Q: The target is the bacterial protein-N(pi)-phosphohistidine--D-fructose phosphotransferase.

Target sequence: MKIVGISACPAGLAHTPMAAKALENAGKKLGYDVKIEQQGSLGQVNKISQAEVDEADFVLLATDQKVIDMDRFKDKPQLKVSIATCIKAPEAVLKKCVNIIESRK

Starting nanobody, numbered sequentially along the chain: EVQLVESGGGLVQPGGSLTLSCAASGFTISSYILAWYRQAPGKKRELVAFITPGGSTEYMDSVKGRFTISRDNAKNSVYLQMNSLRAEDTAVYYCAANTVEDDTASWGQGTLVTVSS

Computed backbone of the complex, before any changes:
Amino acid sequence: MKIVGISACPAGLAHTPMAAKALENAGKKLGYDVKIEQQGSLGQVNKISQAEVDEADFVLLATDQKVIDMDRFKDKPQLKVSIATCIKAPEAVLKKCVNIIESRK
Amino acid sequence: EVQLVESGGGLVQPGGSLTLSCAASGFTISSYILAWYRQAPGKKRELVAFITPGGSTEYMDSVKGRFTISRDNAKNSVYLQMNSLRAEDTAVYYCAANTVEDDTASWGQGTLVTVSS
């Protein structure tokens, strides 16, 4: 299971890296391959390449706002979740992504 | 007035230990996410660890198992216990506080940790 995603928040300095780390660590714990690009005032950190998108099963948008470069993801199943929920309950968020994939089959 | 003041930095040999402290004033930390960031010379500031109001902790990979973040709401303080220190841990360490709902953080001025023979 490969999940790619974006974390973003209005200020971009505190919540964005926290959500990214929480989701990536939850992925390791659950046995999922998770890579989160951070978007904020410093631009794109840990940017997801088109090759990584092509290999991904799901796209997670850990944000309350619109993010840049969404054309990369237009053919992939997606879920948008508030950044606060991703910090508080990252494992539950990832399990929901997997459930969406499995319910579509 | 909201303030975060770090202390406990210094010079330590590789393999040594330090405890960093961060005292908060002007607000009560009980509902805040508390975090330690660090910035090495010529590098971007990076998240080291955070602890939620509920007590959940997360660590960057390179410090996991060596560093422990903790909070003491009664003393209005957050701590970073750093064990098995390495030269690459040399940085200015910053304490930060924000809520889950508000991504605007309050930052301390930093405390220098140097790990060197």

Everything said here about structures and binding comes from computational prediction, not measurement.

The first mutant is T99I, in the binder's CDR3, where T99 makes a backbone hydrogen bond to target H15. What happens?

A: It is predicted to bind worse, so the starting design remains the template. The mutant cannot be placed reliably on the target. Isoleucine could make the same backbone bond, so that contact doesn't explain the loss.

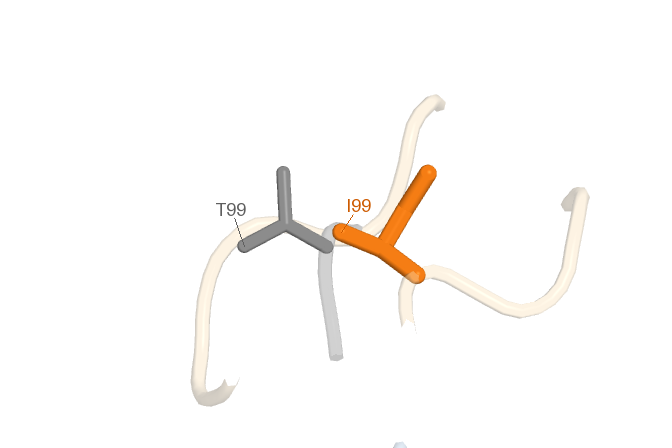
T99I, with the old side chain gray and the new one orange; target residues, blue in other close-ups, are too distant to be drawn. Here and below, any dashes link polar atoms that lie close in one sampled model; the text goes by what most predictions agree on, which may be fewer bonds.

Q: Binder D103, also in CDR3, lies against target C9, P10 and H15 and hydrogen-bonds to the backbone of A11. What about D103Y?

A: Predicted affinity falls, and no dependable binding mode emerges. A bulky ring may be hard to fit where the small carboxylate meets this target loop.

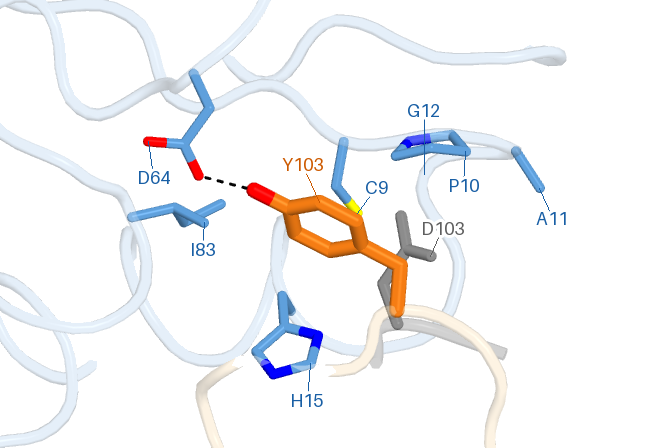
D103Y beside target C9, P10, A11, G12 and H15.

Q: In the same binder loop, N98 hydrogen-bonds to target H15. How does N98D fare?

A: It is predicted to be harmful, leaving the binder's placement uncertain. Aspartate has nearly the same shape, so the likely cost is its added charge or the loss of the amide's hydrogen-bond donor.

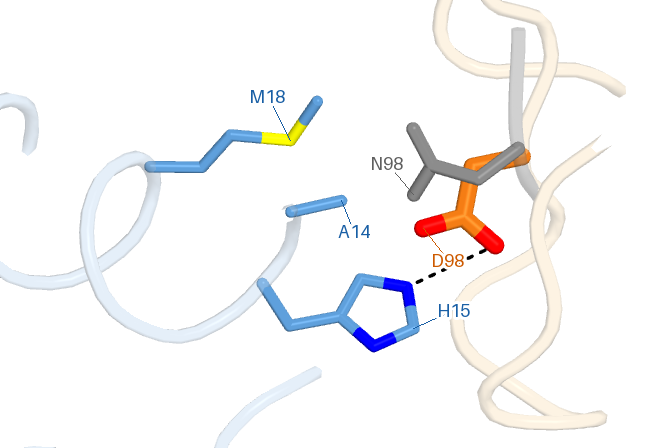
N98D with target A14, H15 and M18.

Q: And T99Y, back at the threonine whose backbone bonds to target H15?

A: This is predicted to impair binding, with no trustworthy arrangement to inspect. Both replacements are larger than threonine, which hints that CDR3 needs a small residue here to hold its shape.

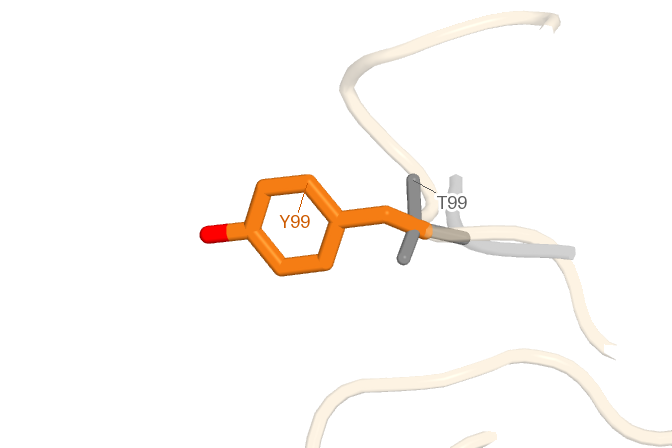
T99Y, with no target residue near enough to draw.

Q: In the binder's CDR2, E58 rests against target A22 and hydrogen-bonds to N25. What does E58D do?

A: It is predicted to destabilize the complex, and the binder finds no convincing position. The charge is unchanged, so shorter reach may be the problem, at least in this template.

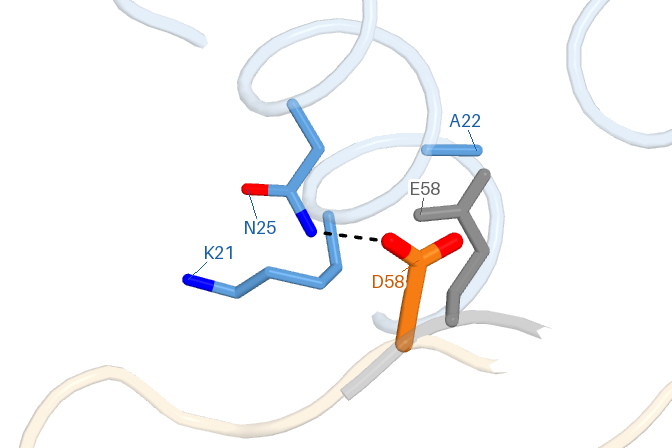
E58D facing target K21, A22 and N25.

Q: E58M/Y59F replaces that glutamate along with binder Y59, which only grazes target K21 and N25. What is the result?

A: The pair is predicted to be harmless, but brings no gain and isn't kept. M58 lies against target A22 and N25, while F59 stays as marginal as the tyrosine. Hydrogen bonds from binder N98 to target H15 and binder D103 to target A11 disappear. Methionine's long, flexible chain may compensate through nonpolar contact.

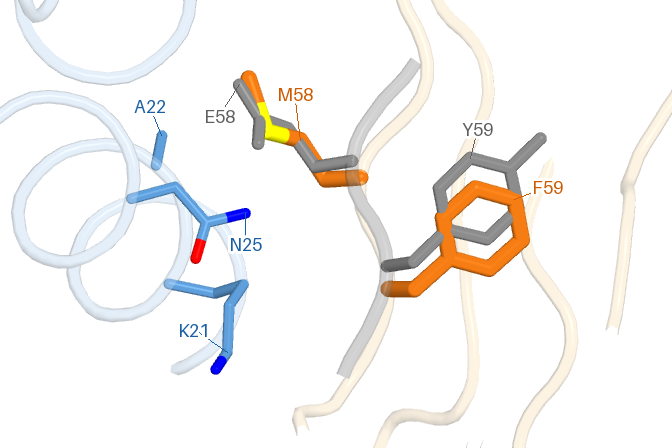
E58M/Y59F near target K21, A22 and N25.

Q: What about E58D/D103L, changing both the contact with target A22 and N25 and the one with target C9, P10, A11 and H15?

A: Predicted affinity is about level, and the template stays. The binder shifts: D58 forms a salt bridge with target K21, and L103 touches target C9 and H15. Binder Y37 reaches target L13, and binder F50 reaches target A14 and P17. Meanwhile binder L47 leaves target P17 and M18, and binder D61 loses its bridge to K21. These gains and losses seem to cancel.

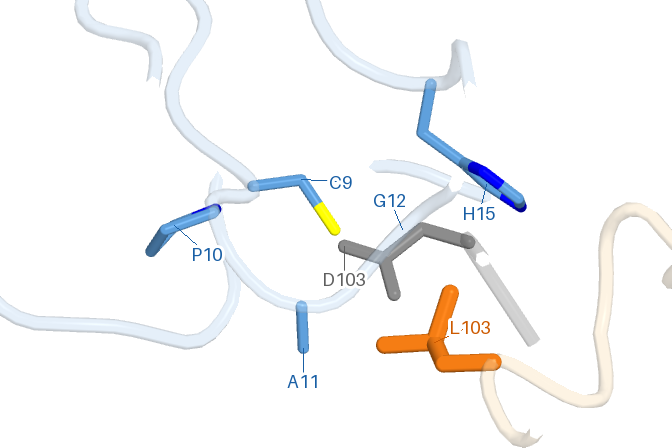
D103L beside target C9, P10, A11, G12 and H15.

Q: Binder T52, in CDR2, has no consistent contact with the target. How does T52R do?

A: It is predicted to improve binding, and this mutant becomes the template. R52 hydrogen-bonds to the backbone of target I87. Arginine is long and rich in donors, so it probably reaches a carbonyl that threonine cannot.

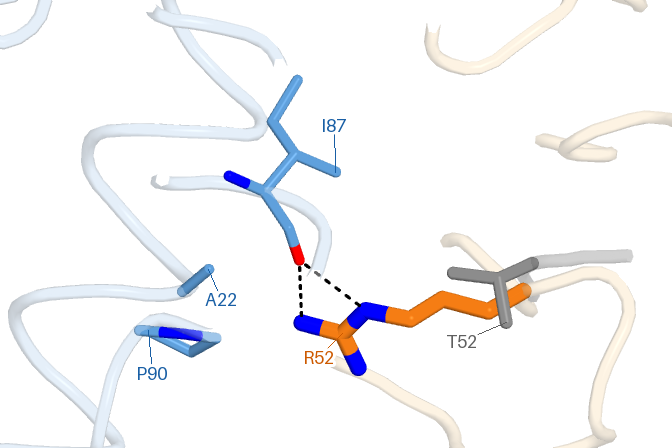
T52R with target A22, I87 and P90.

Q: In this template's CDR3, E101 forms a salt bridge with target K88, and D103 touches target C9 and H15. What follows from E101L/D103H?

A: The mutant is predicted to bind worse. L101 has no lasting contact, and H103 merely brushes target A11. Binder Y37 gains target A14 and M18, and binder F50 gains target I87, but binder E58, D61 and T99 lose their links to target A22, K28 and H15, respectively. Removing both acids plausibly loosens CDR3, though neither mutation can be blamed alone.

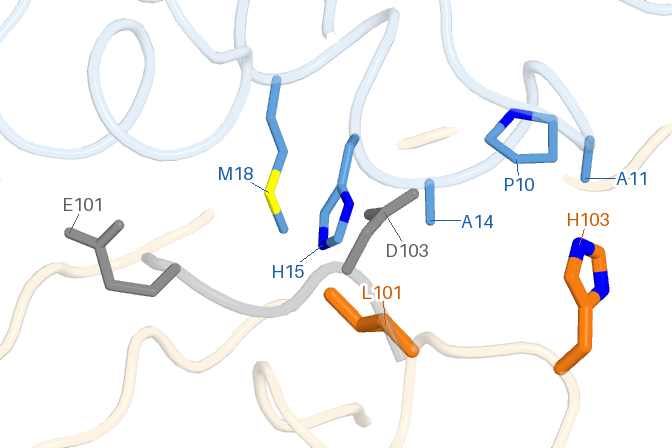
E101L/D103H, with the old binder laid onto the new pose, near target P10, A11, A14, H15 and M18.

Q: What if R52L replaces the arginine that bonds to the backbone of target I87?

A: Predicted binding is essentially unchanged, and R52 is retained. Leucine only skims I87, and its side chain cannot hydrogen-bond. Arginine's bond therefore seems dispensable, and the contacts don't fully explain its advantage over threonine.

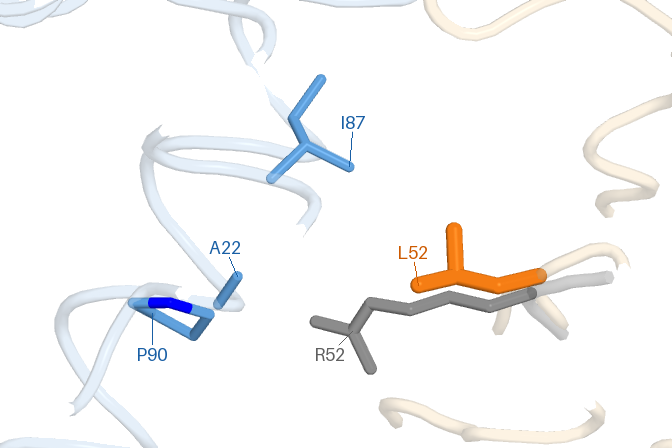
R52L with target A22, I87 and P90.

Q: Binder I33, in CDR1, touches target M18. Binder V100, in CDR3, touches target A84 and K88 and makes a backbone hydrogen bond to H15. What about I33T/V100L?

A: Together they are predicted to be harmful. T33 still meets M18, and L100 contacts target I87 and K88 without the H15 bond. Binder E58, T99 and D103 lose their links to target A22, H15 and C9, respectively. A smaller, polar threonine may suit methionine poorly, but this pair alone can't separate the two effects.

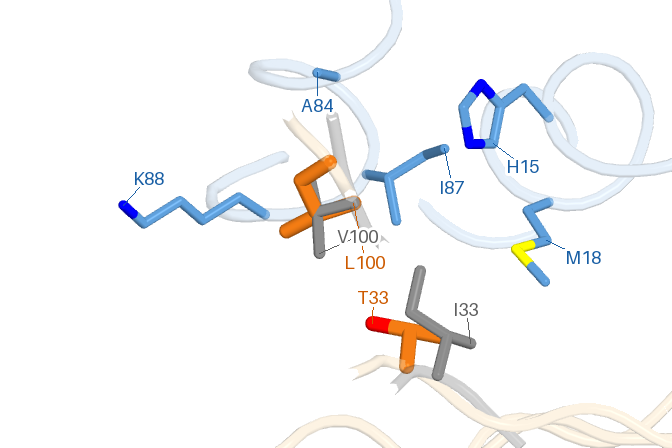
I33T/V100L among target H15, M18, A84, I87 and K88.

Q: E58S/T99Y alters the binder's contact with target A22 and N25, plus the residue whose backbone bonds to target H15. How does it compare?

A: Predicted affinity falls sharply, and the complex has no reliable geometry. T99Y is already unfavorable in the starting design, and serine's short reach may add to the damage.

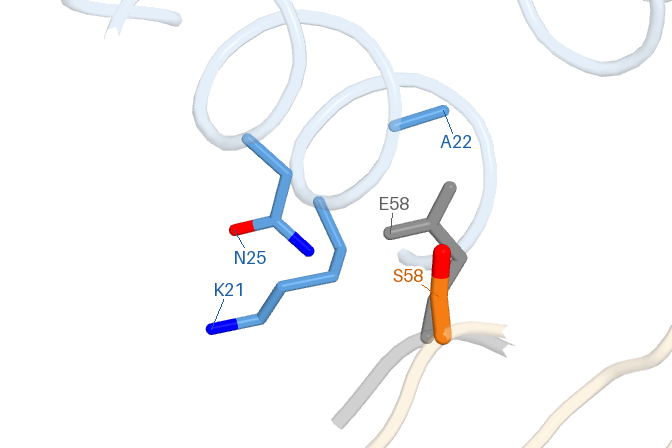
E58S facing target K21, A22 and N25.

Q: And V100L alone, replacing the valine next to target H15, A84 and K88?

A: It is predicted to stabilize the complex and is carried into the template. L100 loses the backbone bond to H15 but keeps A84 and K88 and adds target I87, which binder F50 now touches too. The longer hydrophobic side chain probably covers this helical patch more fully. The comparison also points to I33T as the liability in I33T/V100L.

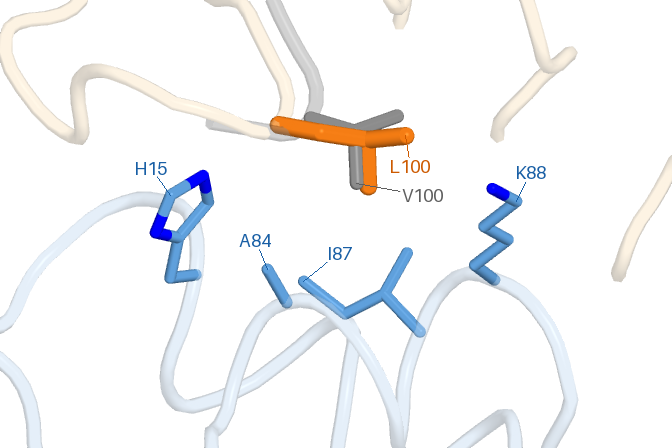
V100L with target H15, A84, I87 and K88.

Q: Binder E58 still meets target A22 and N25, and binder L100 sits against target A84, I87 and K88. What does E58D/L100Y give?

A: This mutant is predicted to bind better, and both mutations enter the template. D58 keeps the hydrogen bond to N25 while giving up A22. Y100 lies against I87 and K88 and restores the backbone bond to target H15. Its ring may offer a broad surface to isoleucine and the nonpolar stem of lysine. Still, neither mutation is isolated here, and E58D's poor showing in the starting design suggests that context matters.

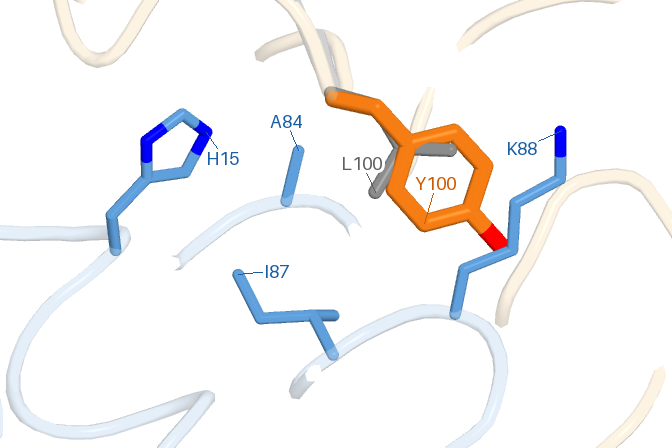
L100Y with target H15, A84, I87 and K88.

Q: Binder F50, in CDR2, contacts target M18 and I87. What is the effect of F50H?

A: It is predicted to impair binding. H50 keeps M18 but loses I87, and new contacts from binder K44 to target L42 and binder D58 to target N25 don't compensate. The smaller, more polar ring is probably a poorer bridge between two hydrophobic side chains.

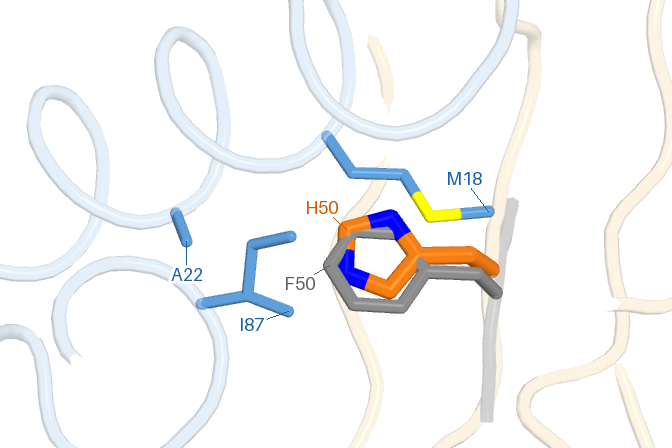
F50H near target M18, A22 and I87.

Q: Binder N98 now touches target M18, while binder Y100 engages target H15, I87 and K88. How about N98Y/Y100W?

A: The pair is predicted to destabilize the complex severely. Y98 contacts target A14 and M18, and W100 keeps I87 and K88 but lacks the backbone bond to H15. Hydrogen bonds from binder Y59 to target N25 and binder D103 to target A11 also vanish. The combined bulk may push the binder out of register.

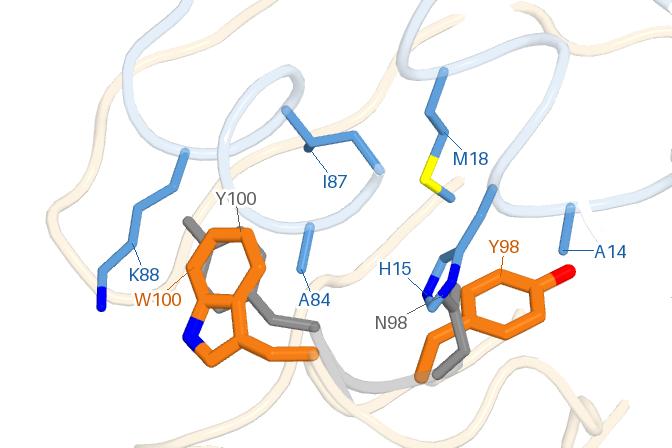
N98Y/Y100W among target A14, H15, M18, A84, I87 and K88.

Q: A35W/Y100H changes that same tyrosine and binder A35, a CDR1 residue just within reach of target M18. What happens?

A: It is predicted to bind much worse. W35 presses against target A14 and M18, while H100 has no stable partner. Binder I33 moves from M18 to target I87 and K88, and binder K44 meets target L42. Binder Y37 and Y59 lose their hydrogen bonds to target L13 and N25, respectively. Tryptophan may act as a wedge while histidine gives up tyrosine's contacts, but their shares are unclear.

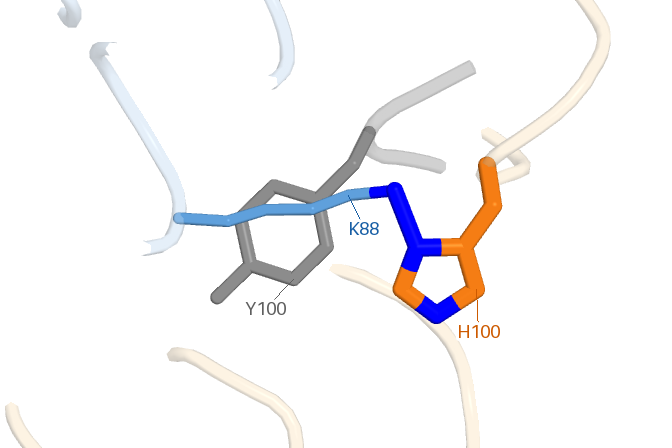
Y100H and target K88, with the old binder laid onto the new pose.

Q: Binder D58 hydrogen-bonds to target N25. How does D58I fare?

A: Predicted affinity falls. I58 touches target K21, A22 and N25, but the hydrogen bond is gone. A stiff, branched hydrophobe may suit this largely polar patch poorly, even though flexible methionine is tolerated alongside Y59F in the starting design.

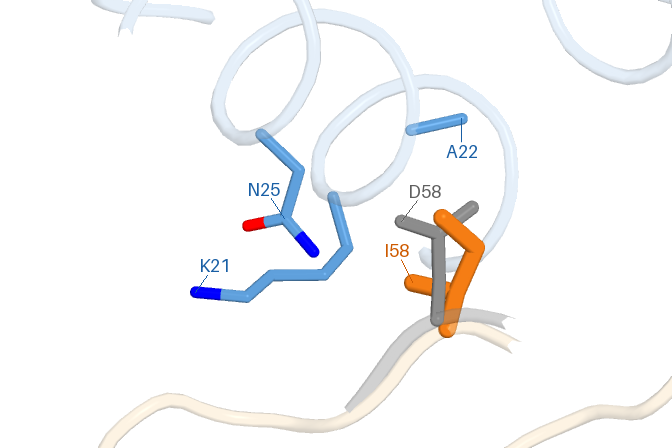
D58I facing target K21, A22 and N25.

Q: Which design is best overall?

A: The one carrying T52R/E58D/V100Y relative to the start. It is predicted to bind far better than the starting nanobody, and its interface is modelled with confidence.

Its sequence: EVQLVESGGGLVQPGGSLTLSCAASGFTISSYILAWYRQAPGKKRELVAFIRPGGSTDYMDSVKGRFTISRDNAKNSVYLQMNSLRAEDTAVYYCAANTYEDDTASWGQGTLVTVSS

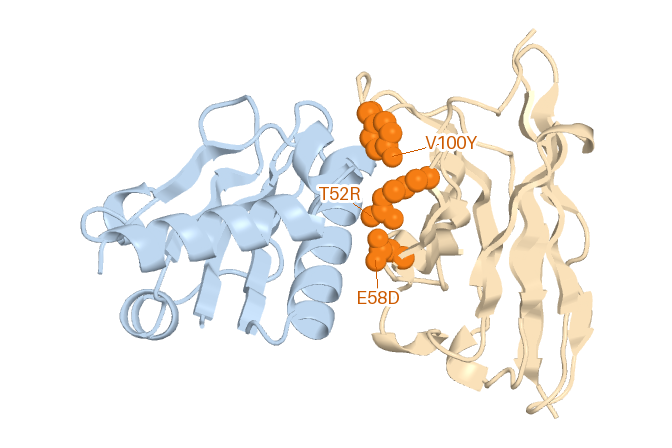
The whole final complex, with the target pale blue, the binder pale orange and the side chains that differ from the start as orange spheres.

Q: What does this target want from a binder?

A: The predictions favor hydrophobic cover for target M18, supplied by binder I33, L47 and F50, extending to target I87 and K88 through leucine or tyrosine at binder position 100. At binder position 52, arginine is favored over threonine, with leucine about as good.

Around that core, they favor polar partners. The backbones of binder T99 and Y100 bond to target H15, while binder D103 and Y37 bond to the backbones of target A11 and L13. Binder D58 and Y59 hold target N25, and binder D61 pairs with target K21 and K28. Aspartate at 58 is favored only in combination, here with R52 and Y100.

On the binder, the predictions argue against more polar residues at 33 and 50, isoleucine at 58, aspartate at 98, larger residues at 99 and tyrosine at 103. They also disfavor removing the acids at 101 and 103 together, and pairing a large aromatic at 35 or 98 with the replacement of Y100.